Reshaping a nanobody against a KTSC domain protein

The target, a KTSC domain-containing protein from Bacillota: MDMFKLLSTHLKEAGYNPFDGILRIEFQDGSIYDYQGVPEHVFRGLMSAGSHGKYFAEKIKDRYPYNRAW

The starting binder, a 125-residue nanobody: QVQLQESGGGTVQPGGSLKLSCSAAPELASRLYGMGWFRQAPGQEREFVAGIEWSDGTTYYADSVKGRFTISRDNAMNAVYLQMNSVKAEDTAVYYCAAFLREYYSYYSTYEKYWGQGTQVTVSS

Co-folded model of the target and the binder:
């Protein structure tokens, strides 16, 4: 999955697979999480947000099943 | 501006086979994030059929077509193919090629989805 860089102190990069709905987020500490069942508009909102960290906390964190990919 | 060349549609009997083709212009090669096929039957929303992640060629299928349809690509030609086998009446639809292209905006980057003109597939008994 190709990743897009983020201008954020917490989030390093994010990628989205439009075919299976998996959102991958790499955090600045090097951890990588895969969030399942994420609508495409949520990914687009993350990428265009004024604050990626705030968007993640409000719209993604604790709202989708996830696993740690690394 | 983004143009996709689709072909291969037509009429096929139940249980038969058909192959769809789609290509993107050569200048789009470095921007390809993925390609795939969607379909739309009358009165229905456009639904996912099959897709290929362009970075590694991983394939994805809707449950309704698994085991019957196969997506493949020609990386050099920026082309994707859909082999449709064991077709059923419910496969009747307009099939759309989709290209997912990287786009770079002033403050962020993402992908955008671009559609072909569509090709009719009709499964008739």
């Amino acid at each position: 999955m190709d990743m897009f860089k983020l201008l954020s102190t917490h989030l390093k990069e994010a990628g989205y697979n439009p075919f299976d709905g998996i959102l991958r987020i790499e955090f600045q500490d090097g951890s990588i999480y895969d969030y399942q069942g994420v609508p495409e508009h949520v990914f687009r909102g993350l990428m265009s947000a004024g604050s990626h960290g705030k968007y993640f906390a409000e719209k993604i964190k604790d709202r989708y099943p996830y696993n740690r990919a690394w | 501006q983004v143009q996709l060349q689709e072909s291969g549609g037509g009429t096929v009997q139940p249980g038969g086979s058909l192959k769809l083709s789609c290509s993107a212009a050569p200048e789009l090669a470095s921007r390809l994030y993925g390609m795939g096929w969607f379909r739309q039957a009358p009165g229905q929303e456009r639904e996912f059929v099959a897709g290929i992640e362009w970075s590694d060629g991983t394939t994805y299928y809707a449950d309704s077509v698994k085991g019957r349809f196969t997506i493949s690509r020609d990386n050099a030609m920026n082309a994707v193919y859909l082999q449709m086998n064991s077709v059923k009446a419910e496969d009747t639809a307009v099939y759309y090629c989709a290209a997912f292209l990287r786009e770079y905006y002033s403050y962020y980057s993402t992908y955008e989805k671009y559609w072909g003109q569509g090709t009719q597939v009709t499964v008739s008994s």

The site combines the target's loop residues M1, D2, F4, P18, F19 and D20, strand residues Y16 and N17, and helical residues E40, F43, R44, M47 and S48. The nanobody's CDR1 and CDR2 loops meet the target's N-terminus and its Y16 to D20 stretch, while framework F48 rests on target F19. CDR3 spans both loops and helix, with binder R102, E112 and K113 forming salt bridges to target D2, R44 and E40, respectively.

Every structure and outcome here comes from computation, not from experiment. Numbering runs sequentially along each chain and follows no antibody scheme. All changes are in the binder, and each variant is compared with the baseline, the best design up to that point.

1. F100->I with Y107->S, both in CDR3, is predicted to diminish binding greatly. F100 lies against target P18 and F19, while Y107 has no stable partner. Both changes remove an aromatic ring, but the variant cannot be placed reliably on the target, so the contacts do not reveal which matters. The starting design remains the baseline.

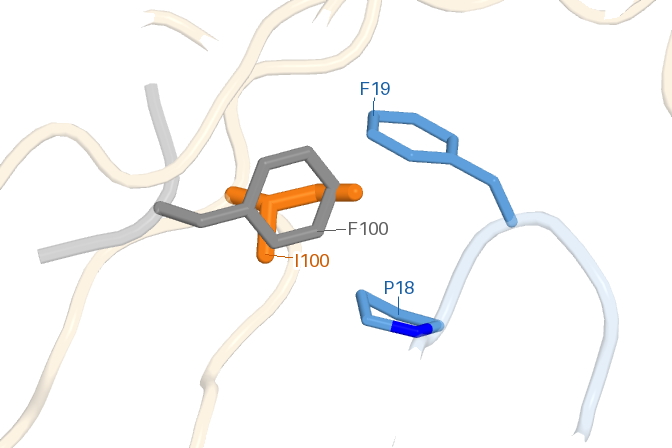
F100->I beside target P18 and F19, with the old side chain gray, the new one orange and target residues blue, as in all close-ups. The close-ups each come from a single predicted structure, whose polar contacts are dashed; the description keeps to bonds found in a majority of the models.

2. G51->H and S55->I, in CDR2, bring a steep fall in predicted binding and are dropped. G51 grazes target F19, and S55 grazes target M1 and D2. Larger side chains may crowd these spots, though no dependable complex emerges to show it.

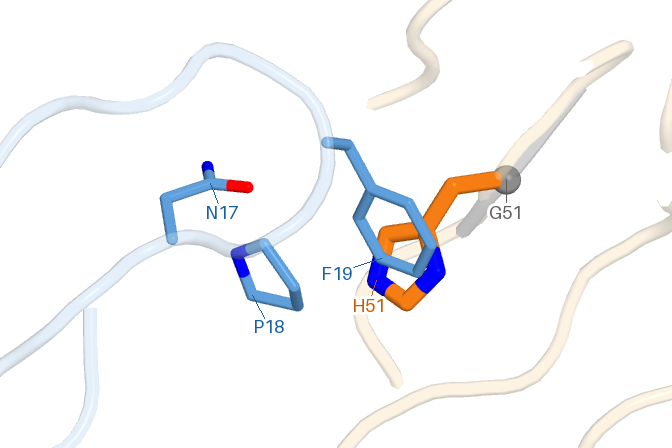
G51->H near target N17, P18 and F19, with the variant laid onto the earlier pose.

3. Pairing E103->R with T110->S in CDR3 is expected to diminish binding sharply. E103 has no lasting contact, and T110 lightly brushes target F4, F43, R44 and M47. One change reverses a charge and the other removes a methyl group, but the variant's position is too uncertain to separate their effects. The baseline stands.

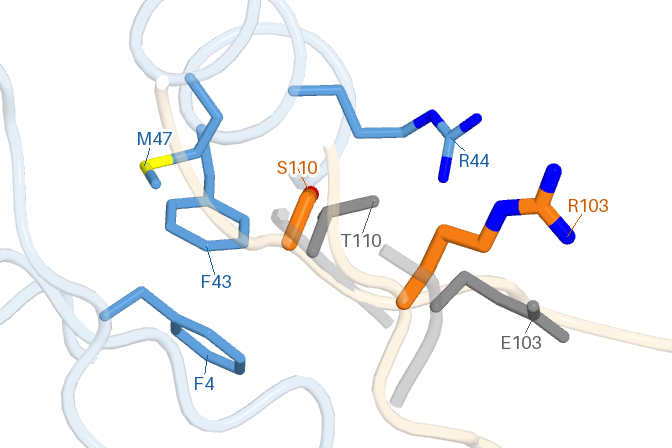
T110->S and E103->R, with target F4, F43, R44 and M47.

4. F100->I with S106->D, both in CDR3, is predicted to boost binding greatly, and this variant becomes the baseline. I100 covers target P18 and F19 as phenylalanine did, and position 106 has no stable contact before or after. The pose shifts: binder Y33 gives up target F4 and its hydrogen bonds to the D2 and Y16 backbone, settles against P18 and F19, and bonds to the M1 backbone. The smaller hydrophobic side chain may allow this seating, but F100->I also appears in variant 1, so it cannot take the credit alone.

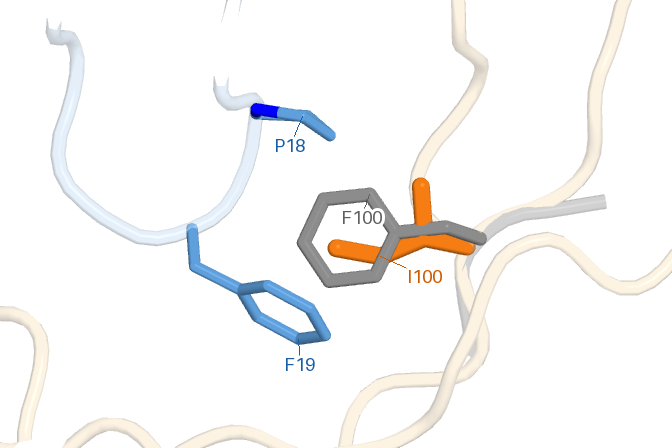
F100->I at target P18 and F19, with the old binder laid onto the new pose.

5. With T110->S and K113->Y in CDR3, modelled binding diminishes, and neither change is kept. T110 rests on target R44, whereas serine hydrogen-bonds to target E40. Y113 retains lysine's hydrogen bond to the target P18 backbone and adds packing on P18 and E40. Further away, binder Y33 leaves target D2, and both Y33 and binder E53 lose their bonds to the target M1 backbone. Those losses plausibly outweigh the local gains.

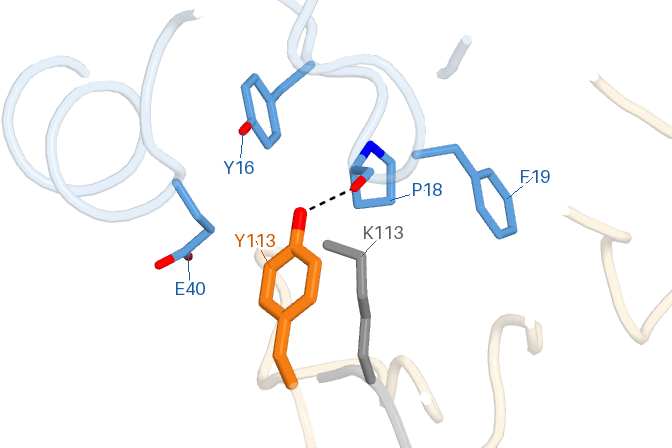
K113->Y among target Y16, P18, F19 and E40.

6. I100->R plus Y107->R is predicted to diminish binding severely, leaving the baseline unchanged. In the current pose, I100 sits on target P18 and F19, and Y107 lies against target M47 and hydrogen-bonds to its backbone. Charged arginines probably suit these nonpolar CDR3 contacts poorly, although the variant yields no trustworthy arrangement to inspect.

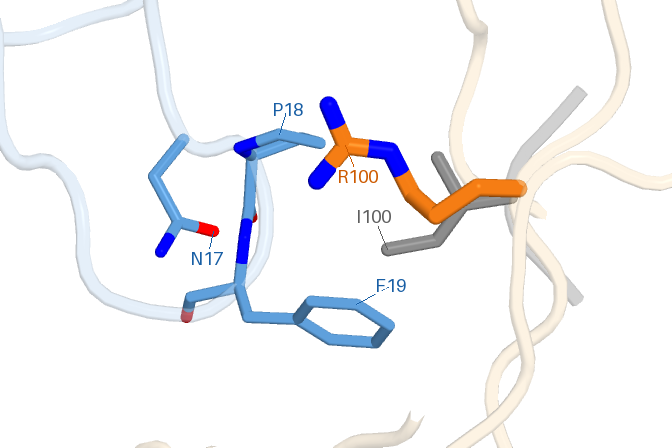
I100->R near target N17, P18 and F19, with the variant laid onto the earlier pose.

7. A large drop in predicted binding follows G51->Y in CDR2 and Y108->I in CDR3, so both are discarded. Tyrosine adds bulk where G51 just reaches target F19, while isoleucine removes the ring that lies on target F4 and M47. The complex is left undefined. Both larger residues tried at 51 accompany a loss, which may mean space is tight there.

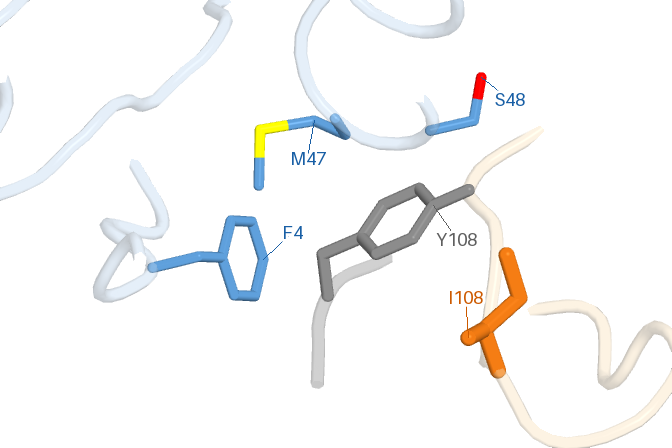
Y108->I near target F4, M47 and S48, with the variant laid onto the earlier pose.

8. E103->R with K113->Y, both in CDR3, is predicted to boost binding, and the pair joins the baseline. E103 skims target R44, whereas R103 has no steady partner. Y113 again keeps the bond to the target P18 backbone and adds packing on P18 and E40. Binder Y111 gains contact with target F43 and a bond to the Y16 backbone while losing its bond to D2, and binder Y107 loses its bond to the target M47 backbone.

Broader packing at 113 may help, but the contacts do not explain what R103 contributes. Each change has already appeared in a losing variant alongside T110->S, which casts suspicion on that serine without isolating it.

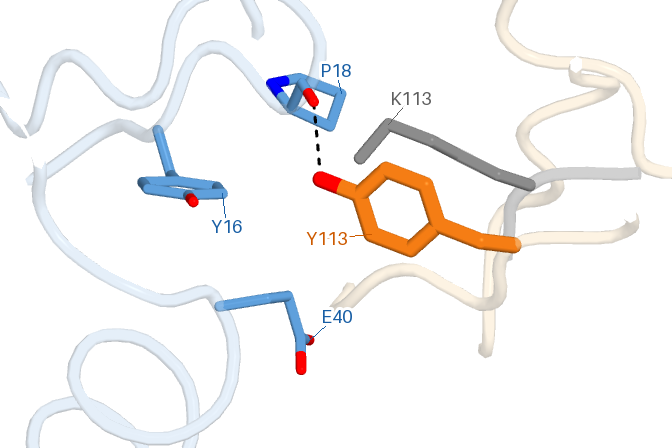
K113->Y with target Y16, P18 and E40.

9. Y33->L in CDR1 and T110->F in CDR3 together diminish computed binding markedly and are not retained. Leucine cannot reproduce Y33's side-chain hydrogen bonding, which reaches the target M1 backbone while the ring lies on P18 and F19. Phenylalanine may also be too large where T110 meets target R44. No reliable pose is available to test either idea.

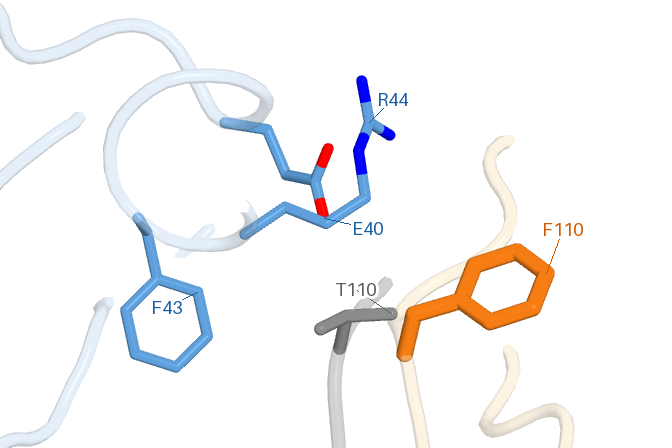
T110->F near target E40, F43 and R44, with the variant laid onto the earlier pose.

10. G34->R in CDR1 with Y60->K in CDR2 is expected to diminish binding greatly, and the baseline holds. G34 grazes target F19 and Y60 packs against it, but the variant binds in a different pose. R34 forms a salt bridge with target E26, bonds to the G30 backbone and rests on G30 and W70. K60 forms a salt bridge and a backbone hydrogen bond with target D29 and touches S31. The new residues also sit near like charges, target K12 and R68 respectively. These polar contacts seem a poor trade for the nonpolar fit around F19.

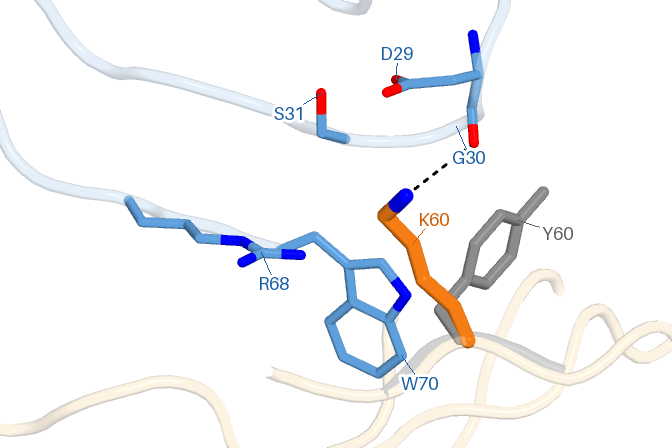
Y60->K with target D29, G30, S31, R68 and W70, with the old binder laid onto the new pose.

11. For I100->L and Y108->F in CDR3, the prediction is much diminished binding, so neither carries forward. Leucine moves the branch point of the side chain on target P18 and F19, and phenylalanine removes the hydroxyl from the ring on target F4 and M47. The variant has no well-defined pose, and the baseline contacts do not explain why such conservative changes cost so much.

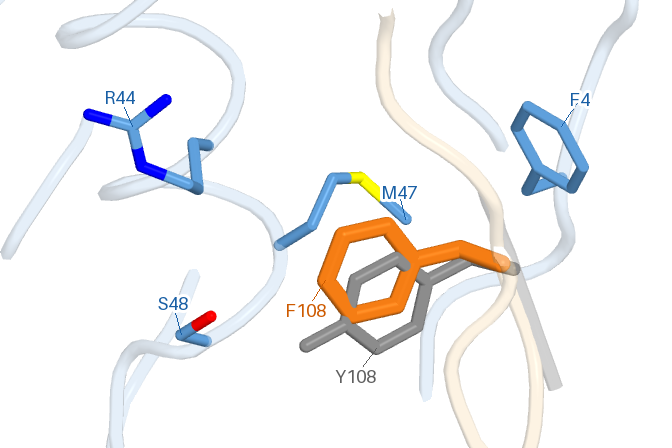
Y108->F with target F4, R44, M47 and S48.

12. G34->L in CDR1 plus S109->G in CDR3 is predicted to diminish binding heavily and is set aside. Leucine adds bulk at the edge of target F19, while glycine removes the side chain that meets target F4 and may loosen the loop. Either could explain why the variant finds no clear position.

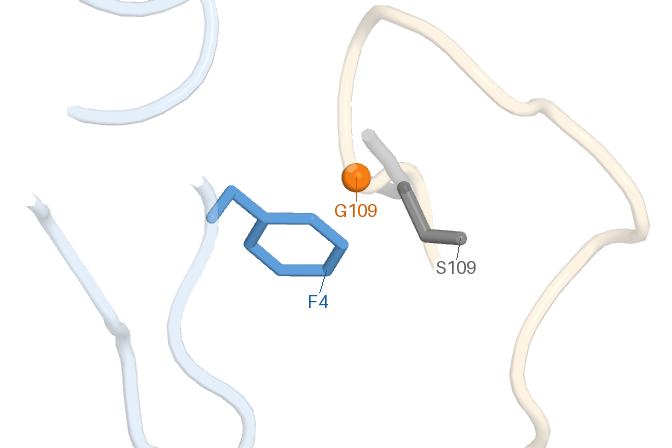
S109->G beside target F4.

13. Modelled binding falls far below the baseline with G36->L in CDR1 and I52->S in CDR2, and both are dropped. L36 packs against target F19, which glycine only skimmed, while position 52 remains marginal to it. Binder E53 also gains contact with F19. However, framework F38 loses target F19, framework F48 loses target D20, and binder Y33 loses its bond to the target M1 backbone. Filling space beside F19 may displace contacts that matter more.

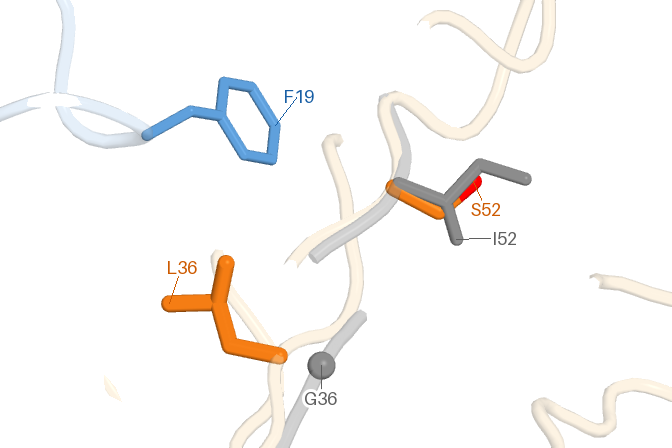
G36->L and I52->S around target F19, with the old binder laid onto the new pose.

14. I52->F in CDR2 with Y113->M in CDR3 is predicted to diminish binding steeply, so the baseline stays. I52 hardly reaches target F19, and a ring there could disturb the nanobody's own packing. Methionine lacks both the ring that lies on target P18 and E40 and the hydroxyl available to the P18 backbone. The resulting complex is too uncertain to apportion the loss.

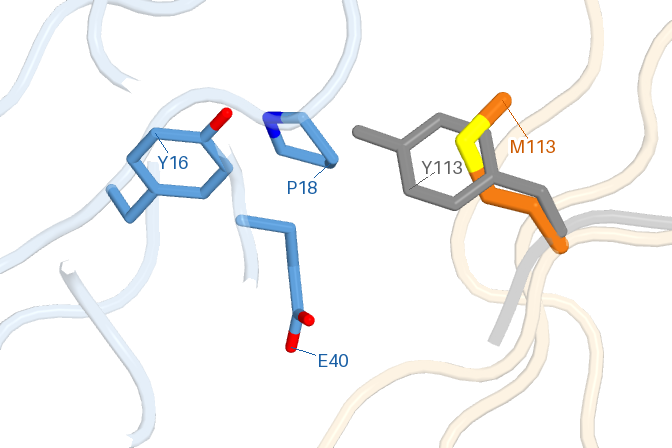
Y113->M near target Y16, P18 and E40, with the variant laid onto the earlier pose.

15. Y33->N in CDR1 and Y60->G in CDR2 cause a major decline in expected binding and are not kept. Both tyrosines lie against target F19, and Y33 also reaches P18 and the M1 backbone. Removing their rings probably strips much of the cover from this hydrophobic patch, and no convincing pose remains.

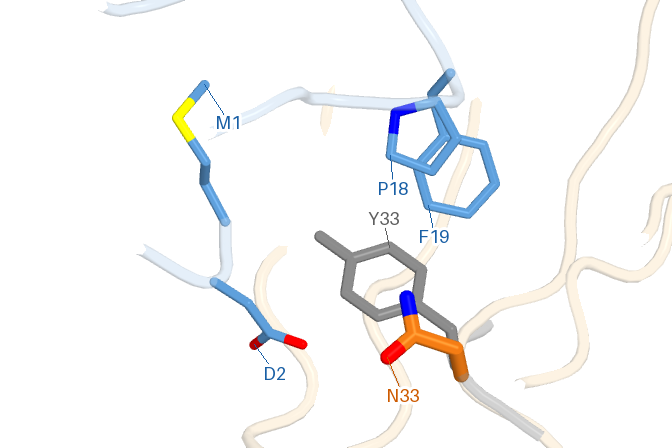
Y33->N near target M1, D2, P18 and F19, with the variant laid onto the earlier pose.

16. Combining I100->F with Y108->I in CDR3 is predicted to diminish binding greatly, and the baseline is retained. The first change restores the original ring at target P18 and F19, and the second takes a ring away from target F4 and M47. Phenylalanine may fit the shifted pose less well, but the variant cannot be positioned with confidence.

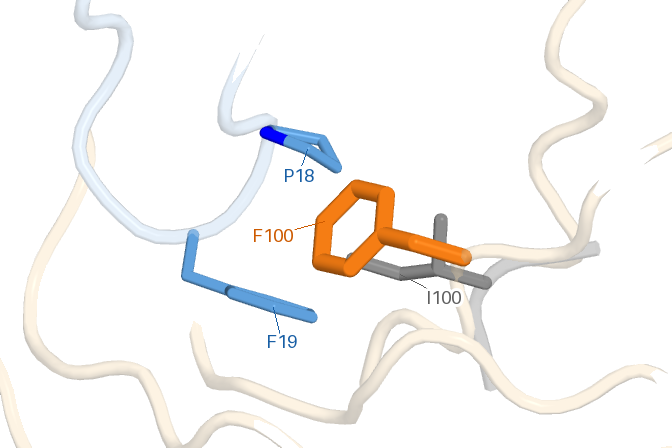
I100->F with target P18 and P18's neighbor F19.

17. I100->F with Y108->F also leaves computed binding greatly diminished and is discarded. Keeping a ring for target F4 and M47 does not restore a dependable pose. Every replacement of Y108 has lost, but always alongside another change, so a need for tyrosine remains an inference.

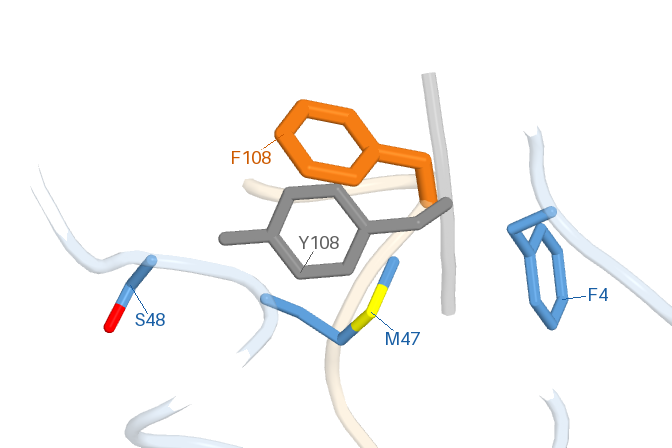
Y108->F with target F4, M47 and S48.

18. I52->L in CDR2 plus Y113->F in CDR3 is predicted to diminish binding sharply, and neither is adopted. L52 remains at the fringe of target F19. F113 still packs on target P18 and E40 but loses the bond to the P18 backbone, suggesting a role for tyrosine's hydroxyl. Binder E53 moves onto target F19 as framework F38 leaves it, and binder Y33 and E53 both lose the target M1 backbone. Similar shifts occur in variant 13, so altering I52 may contribute too.

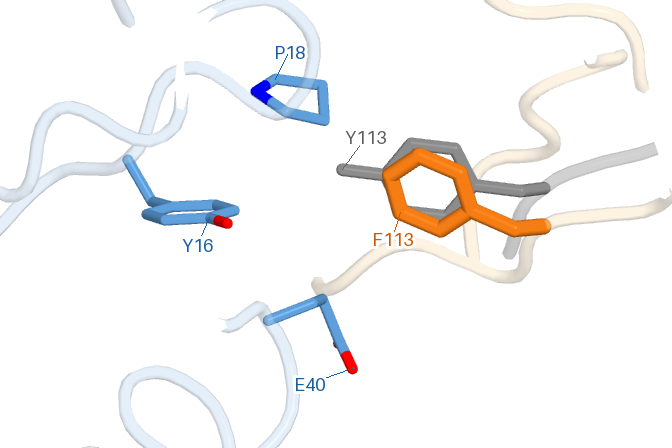
Y113->F with target Y16, P18 and E40.

19. With Y33->K in CDR1 and S109->K in CDR3, predicted binding diminishes drastically, and the baseline is unchanged. Long, charged side chains replace a ring on target P18 and F19 and a small residue against target F4. Both nonpolar surfaces are likely poor partners for lysine, though no credible pose shows this directly.

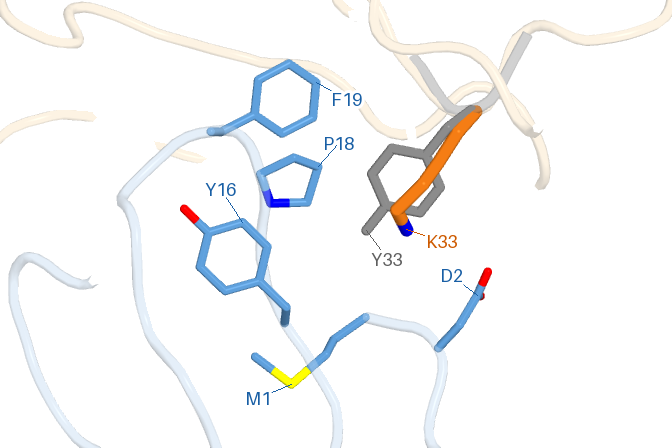
Y33->K near target M1, D2, Y16, P18 and F19, with the variant laid onto the earlier pose.

The best design is variant 8, carrying F100->I, E103->R, S106->D and K113->Y. Its interface is modelled with confidence, and it is predicted to bind far better than the starting nanobody.

Its sequence: QVQLQESGGGTVQPGGSLKLSCSAAPELASRLYGMGWFRQAPGQEREFVAGIEWSDGTTYYADSVKGRFTISRDNAMNAVYLQMNSVKAEDTAVYYCAAILRRYYDYYSTYEYYWGQGTQVTVSS

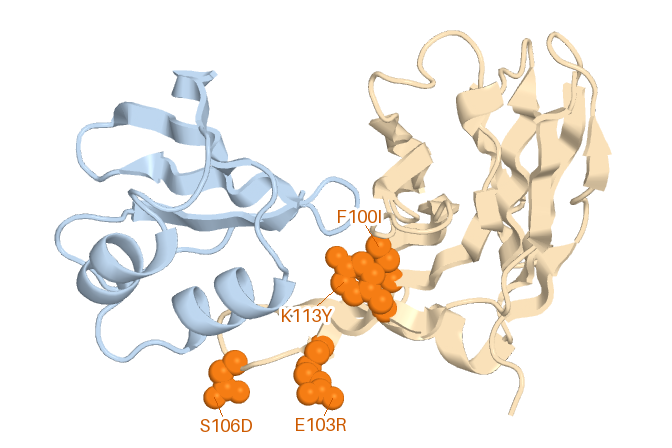
The final complex, with the target pale blue, the binder pale orange and side chains that differ from the start as orange spheres.

The predictions favor a close, largely aromatic fit around target P18 and F19. Binder Y33, F38, F48, Y60 and I100 surround F19, with isoleucine the preferred residue among those tried at 100. Binder Y111 spans target Y16, P18, E40 and F43, and Y113 adds a ring against P18 and E40. On the neighboring surface, binder Y108 covers target F4 and M47, small S109 meets F4, and T110 rests on R44.

The favored polar contacts are hydrogen bonds to the target's backbone, from binder Y33 and E53 to M1, Y111 to Y16 and Y113 to P18, along with a salt bridge from binder R102 to target D2. Binder R103 and D106 belong to the best design but have no stable target contact to explain their presence.

The predictions disfavor charged residues against the nonpolar patches, added bulk at binder G34, G36 and G51, replacement of I52 or T110, and loss of the interface tyrosines, even to phenylalanine at 108 or 113. Because every variant carries a pair of changes, these preferences are patterns across combinations, and a change that accompanies a predicted loss with one partner can accompany a gain with another.